# Side-chain substitutions in a minibinder against a bacterial DUF86 protein

The binder covered a largely helical surface of a bacterial DUF86 domain-containing protein, where nonpolar side chains and a short loop lay between charged residues, many of them arginines and lysines. All structures and effects described here were predicted by models, and none was checked by experiment.

Target sequence: MEADQLGRLRDILEAARLIARYVANTSENAFLGDTQKQDAVIRRLEIIGEATAHLNENTRREVPALPFRKMRGMRNIVAHEYANVNLKIVWEVATVHVPEVCAALEQFFARQEE

Starting binder, 93 residues: MPKFENVENYSIKELGEMLSYFLNEVKKNGKLSKEELEAIKKILPQLKRAIKRLEKEMDENPEKYEDDDEAEFKLMILGFVYRELKKLLKKFQ

Folding the sequences together gives this model.
């Protein structure tokens, strides 16, 4: 795997870990009322989606546990106008789908250190 | 209550507006009416069919959808709306 591809995977993992920290010990209702935390999570989703768009086919084959389709979809949460439901979608992505990304990359990088 | 017909063919905007309607009713009334609950029961199978249809289309045409972020986003929205409406049924039925 090329060095730039590994760097993008590390950027994704860092963003995913930050999202996990931002939503830790937070209820959905608290999140929906917290503009600062909303903006922080959305910014990290943008980073994940942008980095995912630059992952090449070889990288995708080497990390098959990553949910690439869902990760690309994270970029579009930002690209659409925030309709009445967008913050609830952001919450679901942050608490359900981002942990999948984090787990897959943590496992991948743990295997690289062996 | 708005008529939610042909939900299978709804746009992302229409899906969002439909979910917002039910969420606002809960916010205003603390519950959903029998009519609203029956509507959700009819909507859920249509959403499930839309999800399966889009998944099948994307799986059978990978080159058409390889870099189609809008299709992935619609699938995410369909799944999200399905789960939110199912939660409302469980809570208020």
């Amino acid at each position: 795997m090329e060095a730039d591809q590994l760097g993008r995977l590390r950027d994704i993992l860092e963003a995913a870990r930050l999202i996990a920290r931002y939503v830790a010990n937070t209820s959905e209702n608290a999140f929906l009322g917290d503009t600062q935390k909303q903006d922080a999570v959305i910014r990290r989703l943008e980073i994940i989606g942008e980095a995912t768009a630059h992952l090449n086919e070889n990288t995708r084959r080497e990390v098959p546990a990553l949910p690439f389709r869902k990760m690309r979809g994270m970029r579009n949460i930002v690209a659409h106008e925030y309709a009445n439901v967008n913050l609830k979608i952001v919450w679901e992505v942050a608490t359900v789908h981002v942990p999948e990304v984090c787990a897959a990359l943590e496992q991948f990088f743990a295997r690289q250190e062996e | 209550m708005p008529k939610f017909e042909n939900v299978e063919n709804y746009s992302i905007k229409e899906l969002g507006e439909m979910l917002s309607y039910f969420l606002n009713e809960v916010k205003k009334n603390g519950k959903l009416s029998k009519e609203e609950l029956e509507a959700i029961k009819k909507i859920l199978p249509q959403l499930k069919r839309a999800i399966k249809r889009l998944e099948k289309e994307m799986d059978e045409n990978p080159e058409k959808y390889e870099d189609d972020d809008e299709a992935e986003f619609k699938l995410m929205i369909l799944g999200f709306v399905y789960r939110e409406l199912k939660k409302l049924l469980k809570k208020f039925q």

Helix 3 of the binder supplied most of the interface, with helices 1 and 2 contributing at its edges. Every substitution was made in the binder, and each mutant was compared with the baseline, the best design up to that point.

## The nonpolar patch and its rim

The first mutant changed leucine 19 to methionine in helix 1, where the leucine rested against target Val85. Predicted binding was unchanged. Methionine made the same contact, suggesting that either nonpolar chain could cover the valine, and leucine was kept.

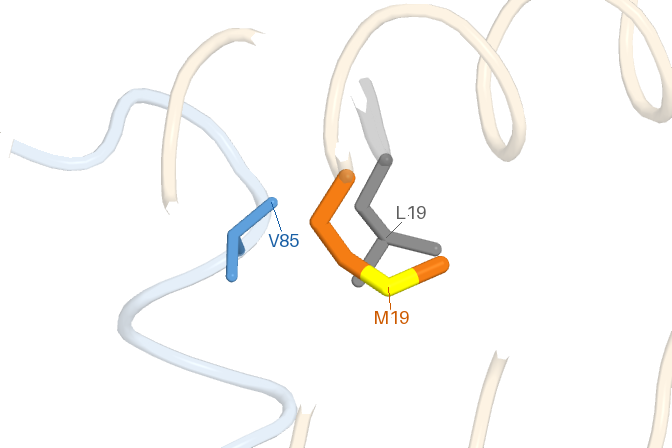
Leucine 19 to methionine beside target Val85, with the old side chain in gray, the new one in orange and target residues in blue. Here and below, any dashes link polar atoms that lie close in one sampled model; only those that persist from model to model count as bonds in the text.

Two substitutions in helix 3 came next, phenylalanine 73 to methionine and phenylalanine 80 to leucine. Phe73 had lain against target Asn76, Ile77 and His80, and Phe80 against target Lys88, Ile89 and Glu92. The predicted effect was neutral, and neither was adopted. Met73 retained only target Ile77, while Leu80 held target Lys88 and Ile89. Both replacements remained nonpolar and still covered an isoleucine, which may have been enough.

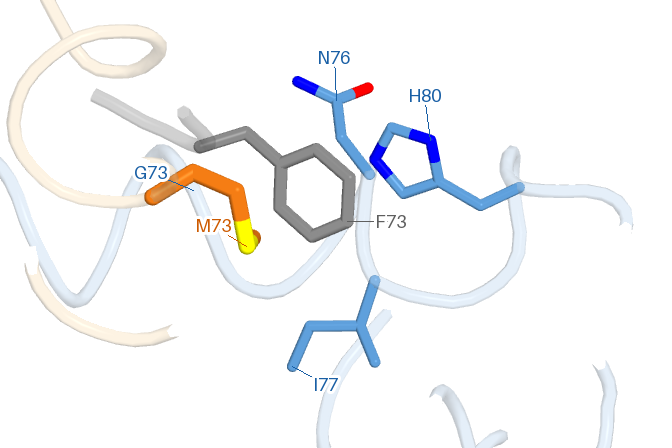
Phenylalanine 73 to methionine, with target Gly73, Asn76, Ile77 and His80.

Glutamate 66 to isoleucine altered the loop before helix 3, where the glutamate formed a salt bridge with target Arg60. This left predicted binding unchanged and the baseline in place. Isoleucine only grazed the arginine, so the salt bridge probably contributed little, as is common for ion pairs exposed to water.

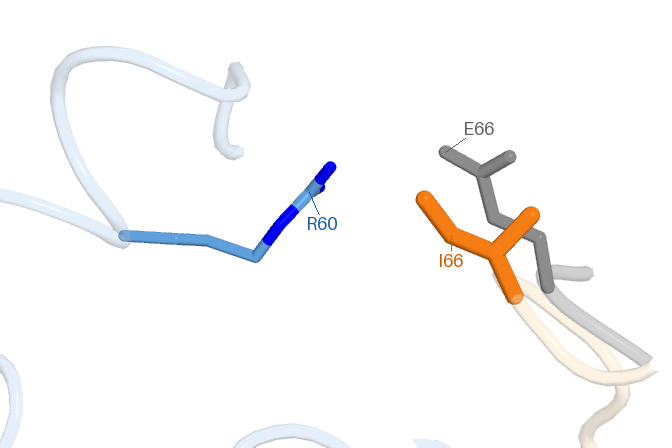
Glutamate 66 to isoleucine near target Arg60.

Glutamate 17 to lysine reversed a charge on helix 1, at a position without a lasting target contact. No change in binding was predicted. The lysine also stayed clear of the target, which likely explained the indifference, and it was not retained.

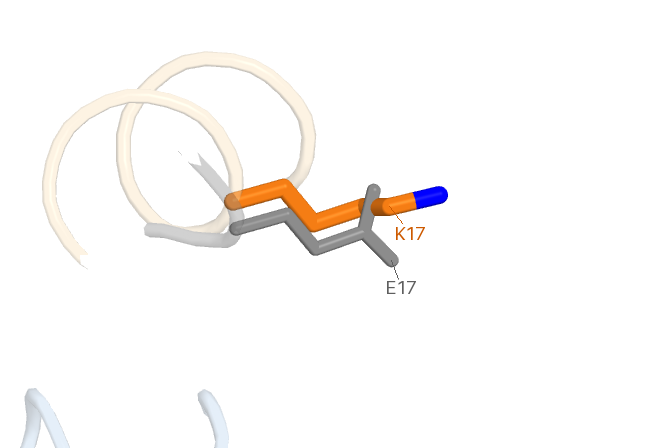
Glutamate 17 to lysine, with no target residue close enough to be drawn.

## The arginine-rich flank and the middle of helix 3

The next mutant combined methionine 58 to leucine, in helix 2, with glutamate 72 to aspartate, in helix 3. Met58 had only brushed target Arg69, whereas Glu72 lay along it and formed a salt bridge. Predicted binding improved, and both substitutions entered the baseline. Leu58 now packed against target Arg69, and Asp72 contacted and paired with both target Arg69 and Arg72. Arginine offers a hydrocarbon stem as well as a charged tip, so a nonpolar neighbor and an acid plausibly suited this flank, although their contributions could not be separated.

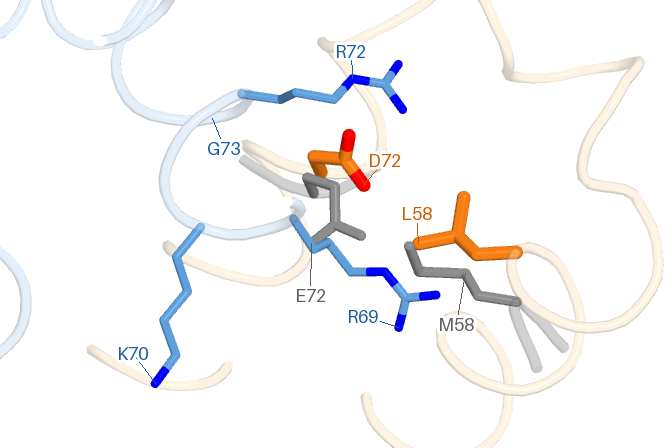
Methionine 58 to leucine and glutamate 72 to aspartate, with target Arg69, Lys70, Arg72 and Gly73.

Isoleucine 77 to phenylalanine enlarged a helix 3 side chain that touched target Tyr82 and Ile89. The predicted effect was positive, and Phe77 was carried forward. The ring kept those contacts and reached target Val85; binder Phe73 also met target Ile89, and binder Glu84 paired with target Lys88. The broader side chain probably filled this nonpolar patch more completely.

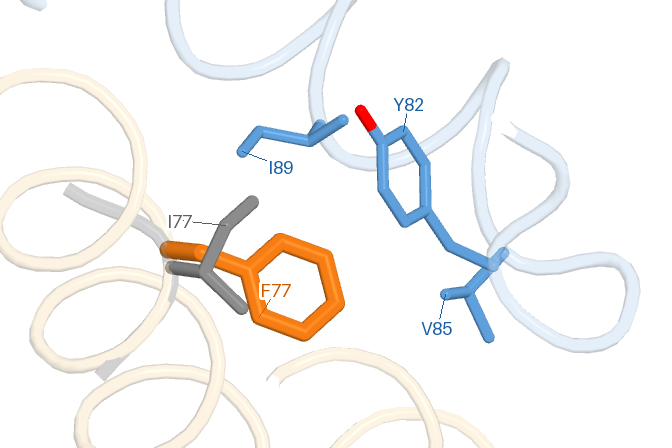
Isoleucine 77 to phenylalanine among target Tyr82, Val85 and Ile89.

Glutamate 66 to isoleucine was then paired with aspartate 69 to serine, in helix 3. In this baseline Glu66 skimmed target Arg72, while Asp69 had a salt bridge with target Arg75 and a backbone hydrogen bond with target Asn76. Predicted binding stayed level, and the pair was set aside. Ile66 made no persistent contact, but Ser69 and binder Glu70 both hydrogen-bonded to target Asn76. These bonds may have offset the lost salt bridge, or the bridge may have mattered little.

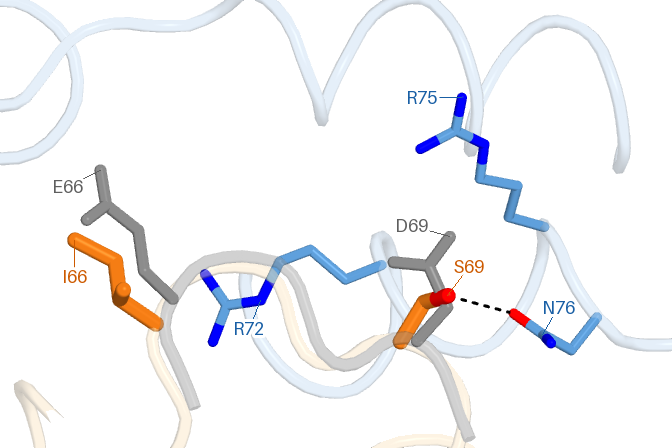
Aspartate 69 to serine and glutamate 66 to isoleucine, with target Arg72, Arg75 and Asn76.

Leucine 75 to methionine replaced a helix 3 residue in marginal contact with target Arg69. The mutant's predicted binding was unchanged, so leucine stayed. Methionine settled against that arginine, but binder Asp72 lost its salt bridge to it, and the gains and losses may have canceled.

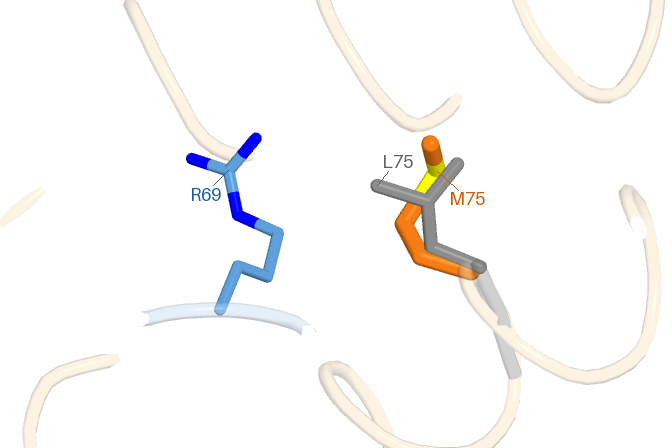
Leucine 75 to methionine beside target Arg69.

Phenylalanine 77 to methionine exchanged the ring lying on target Tyr82, Val85 and Ile89 for a flexible chain. Predicted binding was reduced, and the baseline kept Phe77. Like the original isoleucine, methionine touched target Tyr82 and Ile89 but missed Val85. This supported the inference that spanning the whole patch mattered.

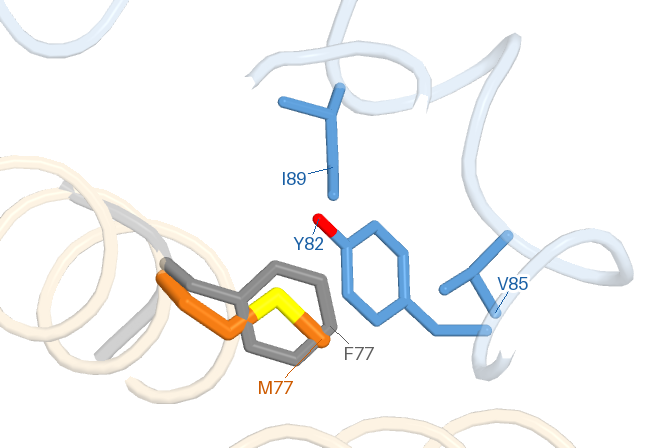
Phenylalanine 77 to methionine, with target Tyr82, Val85 and Ile89.

Leucine 58 to isoleucine moved the branch point of a side chain packed against target Arg69. The predicted effect was negative, and Leu58 remained. Isoleucine still touched the arginine, and binder Asp69 even gained a salt bridge with target Arg72, so the contacts did not explain the result. Branching next to the backbone may have fitted helix 2 less well.

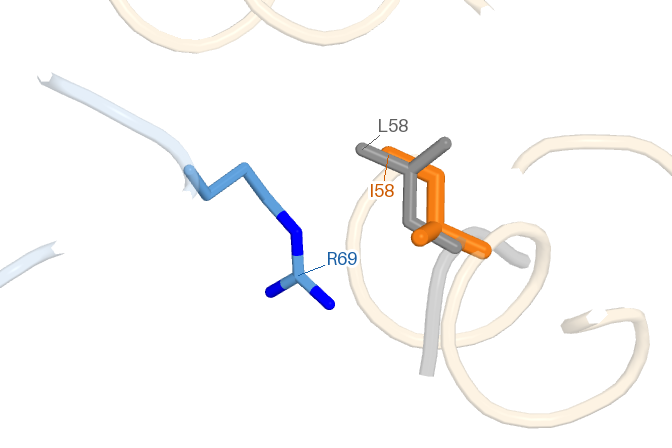
Leucine 58 to isoleucine beside target Arg69.

Methionine 76 to leucine altered the helix 3 residue lying over target Gly73 and Val93. Here predicted binding improved, and Leu76 joined the baseline. Leucine kept both contacts and added target Lys70, although binder Asp72 lost its salt bridge with target Arg69. Methionine had also reached Lys70 in less favorable designs, so that contact alone was an unlikely cause. A branched, less flexible chain may have fitted better into the space left by the target's glycine.

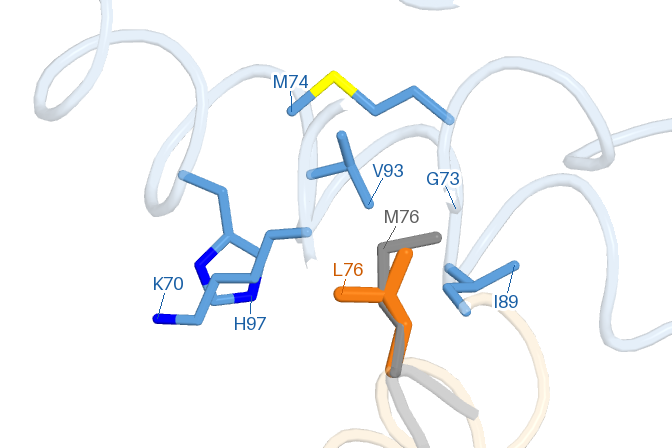
Methionine 76 to leucine, with target Lys70, Gly73, Met74, Ile89, Val93 and His97.

## Helix 1 and its neighbors on helix 3

Lysine 27 to glutamate reversed the charge of a helix 1 residue that had no consistent contact with the target. Predicted binding was unaffected, and lysine was kept. The glutamate found no partner either, and probably sat too far away for its charge to matter.

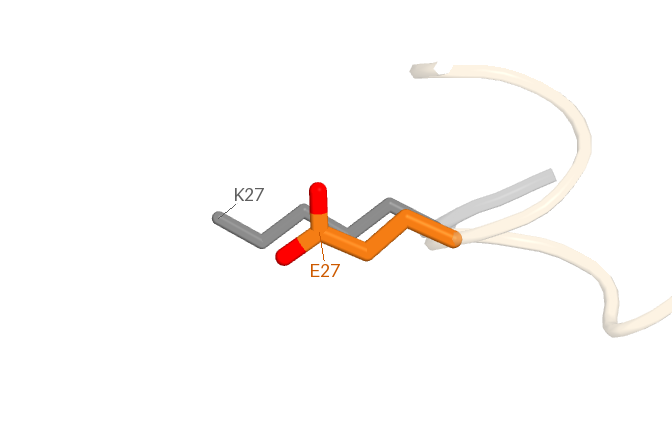
Lysine 27 to glutamate, with no target residue near enough to be shown.

Phenylalanine 80 to aspartate placed an acid where the ring had covered target Val85, Lys88, Ile89 and Glu92. The predicted effect was strongly negative, and the mutant was discarded. Aspartate hydrogen-bonded to target His97, but it gave up Val85, Lys88 and Ile89 and lay against the like charge of target Glu92. Binder Phe73 also lost target Ile89, and binder Glu84 lost its salt bridge with target Lys88. Since leucine had been tolerated here in an earlier double mutant, the likely causes were lost nonpolar coverage and charge repulsion, more than the loss of aromatic character.

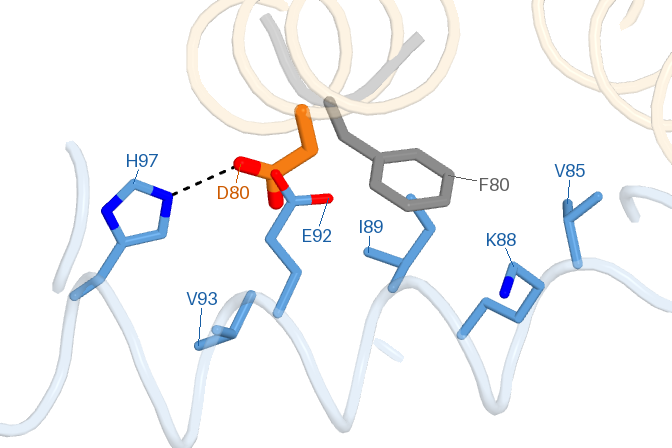
Phenylalanine 80 to aspartate, with target Val85, Lys88, Ile89, Glu92, Val93 and His97.

Leucine 75 to asparagine introduced a polar group where the leucine now rested on target Arg69. The baseline stood, as predicted binding was unchanged. Asparagine maintained the contact. Together with the methionine mutant, this suggested a permissive position at the edge of the interface.

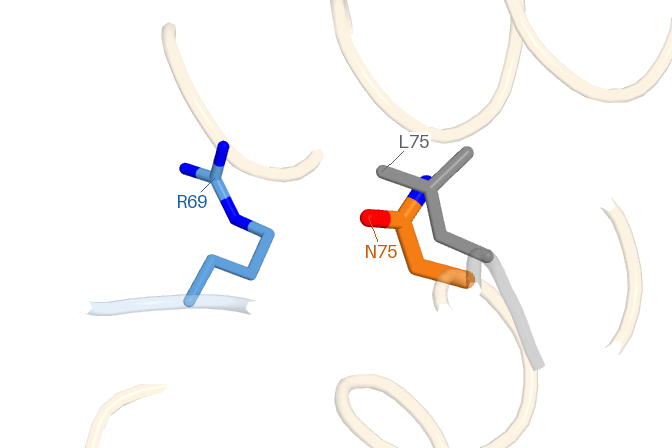
Leucine 75 to asparagine beside target Arg69.

Leucine 23 to phenylalanine, in helix 1, was combined with glycine 79 to glutamate, in helix 3. Leu23 had packed against target Lys88, while Gly79 had no regular partner. The pair reduced predicted binding and was dropped. Phe23 touched target Val85 as well as Lys88, and Glu79 formed a salt bridge with target Lys70, but the bridge between binder Glu84 and target Lys88 disappeared. Either new side chain might have crowded the interface; neither was tested alone.

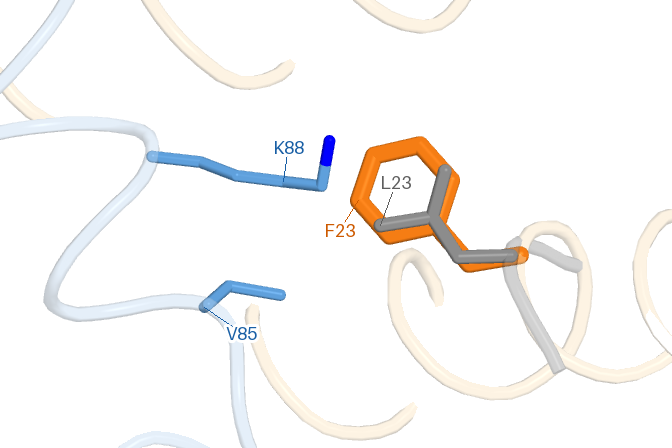
Leucine 23 to phenylalanine beside target Val85 and Lys88.

Another mutant joined glutamate 66 to lysine with phenylalanine 77 to leucine. Glu66 had lightly touched target Arg60 and Arg72, and Phe77 had spanned target Tyr82, Val85 and Ile89. The predicted effect was negative, so neither was kept. Lys66 had no stable contact, and Leu77 missed target Val85, as did binder Phe80. This matched the other nonaromatic residues at position 77, although a positive charge near the target's arginines could also have contributed.

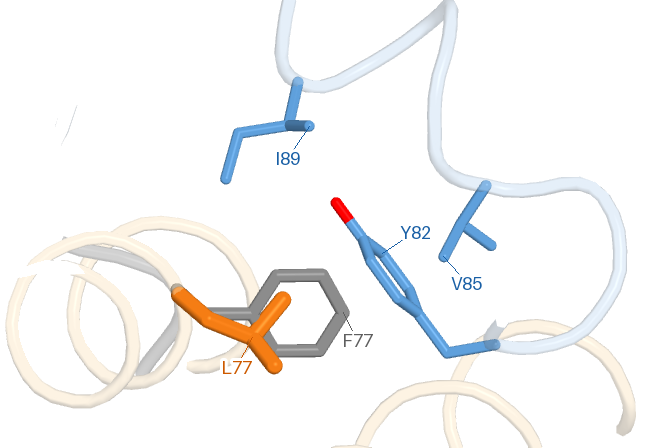
Phenylalanine 77 to leucine, with target Tyr82, Val85 and Ile89.

Glutamate 17 to arginine was tested with leucine 19 to phenylalanine. Glu17 had just reached target Ala83, and Leu19 had sat on target Val85. Predicted binding was reduced, leaving the baseline as it was. Arg17 made no lasting contact. Phe19 touched target Val85 and Lys88, but binder Phe77 lost target Tyr82 and binder Phe80 lost target Val85. Lysine at 17 and methionine at 19 had each been neutral earlier, so crowding by the new ring was a plausible, though not isolated, cause.

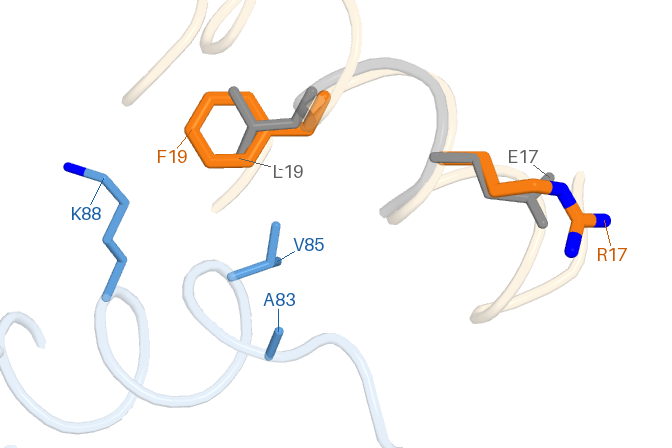
Leucine 19 to phenylalanine and glutamate 17 to arginine, with target Ala83, Val85 and Lys88.

## The whole interface

The best design carried methionine 58 to leucine, glutamate 72 to aspartate, methionine 76 to leucine and isoleucine 77 to phenylalanine. Its predicted binding was greatly improved over the starting design, and its interface was modeled with confidence.

Final binder: MPKFENVENYSIKELGEMLSYFLNEVKKNGKLSKEELEAIKKILPQLKRAIKRLEKELDENPEKYEDDDEADFKLLFLGFVYRELKKLLKKFQ

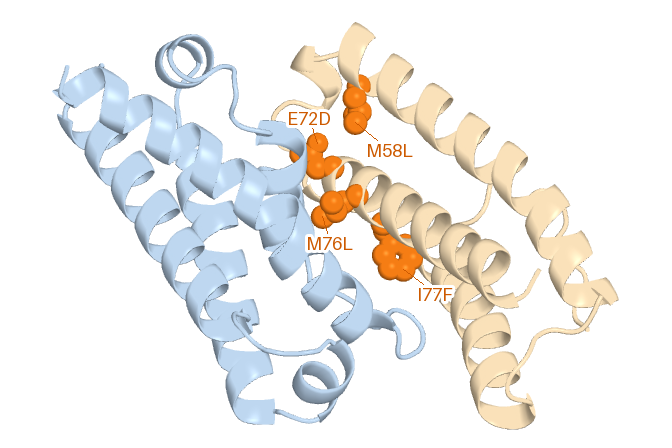
The final complex, with the target in pale blue, the binder in pale orange and the side chains that differ from the start as orange spheres.

The predictions favored a nonpolar face on helix 3, formed by binder positions 73, 76, 77 and 80. Phenylalanine was preferred at 77, where it spanned target Tyr82, Val85 and Ile89, and leucine at 76, over target Lys70, Gly73 and Val93. Positions 73 and 80 kept phenylalanine but jointly tolerated methionine and leucine, respectively. On helix 1, leucines at 19 and 23 covered target Val85 and Lys88.

Around this core, the favored design placed binder Leu58 against target Arg69, with binder Asp59 and Asp72 pairing with target Arg69 and Arg72, respectively. At the other end, binder Arg83 paired with target Glu92 and binder Glu84 with target Lys88, although neither was varied. Binder positions 17, 27, 66, 69 and 75 each accepted at least one substitution with little predicted effect.

The predictions argued most strongly against an acid at binder position 80, and also against smaller, nonaromatic side chains at 77 and isoleucine at 58. Phenylalanine at 19 or 23 was suspect, though seen only in double mutants. Overall, the models favored well-fitted nonpolar packing more consistently than additional salt bridges.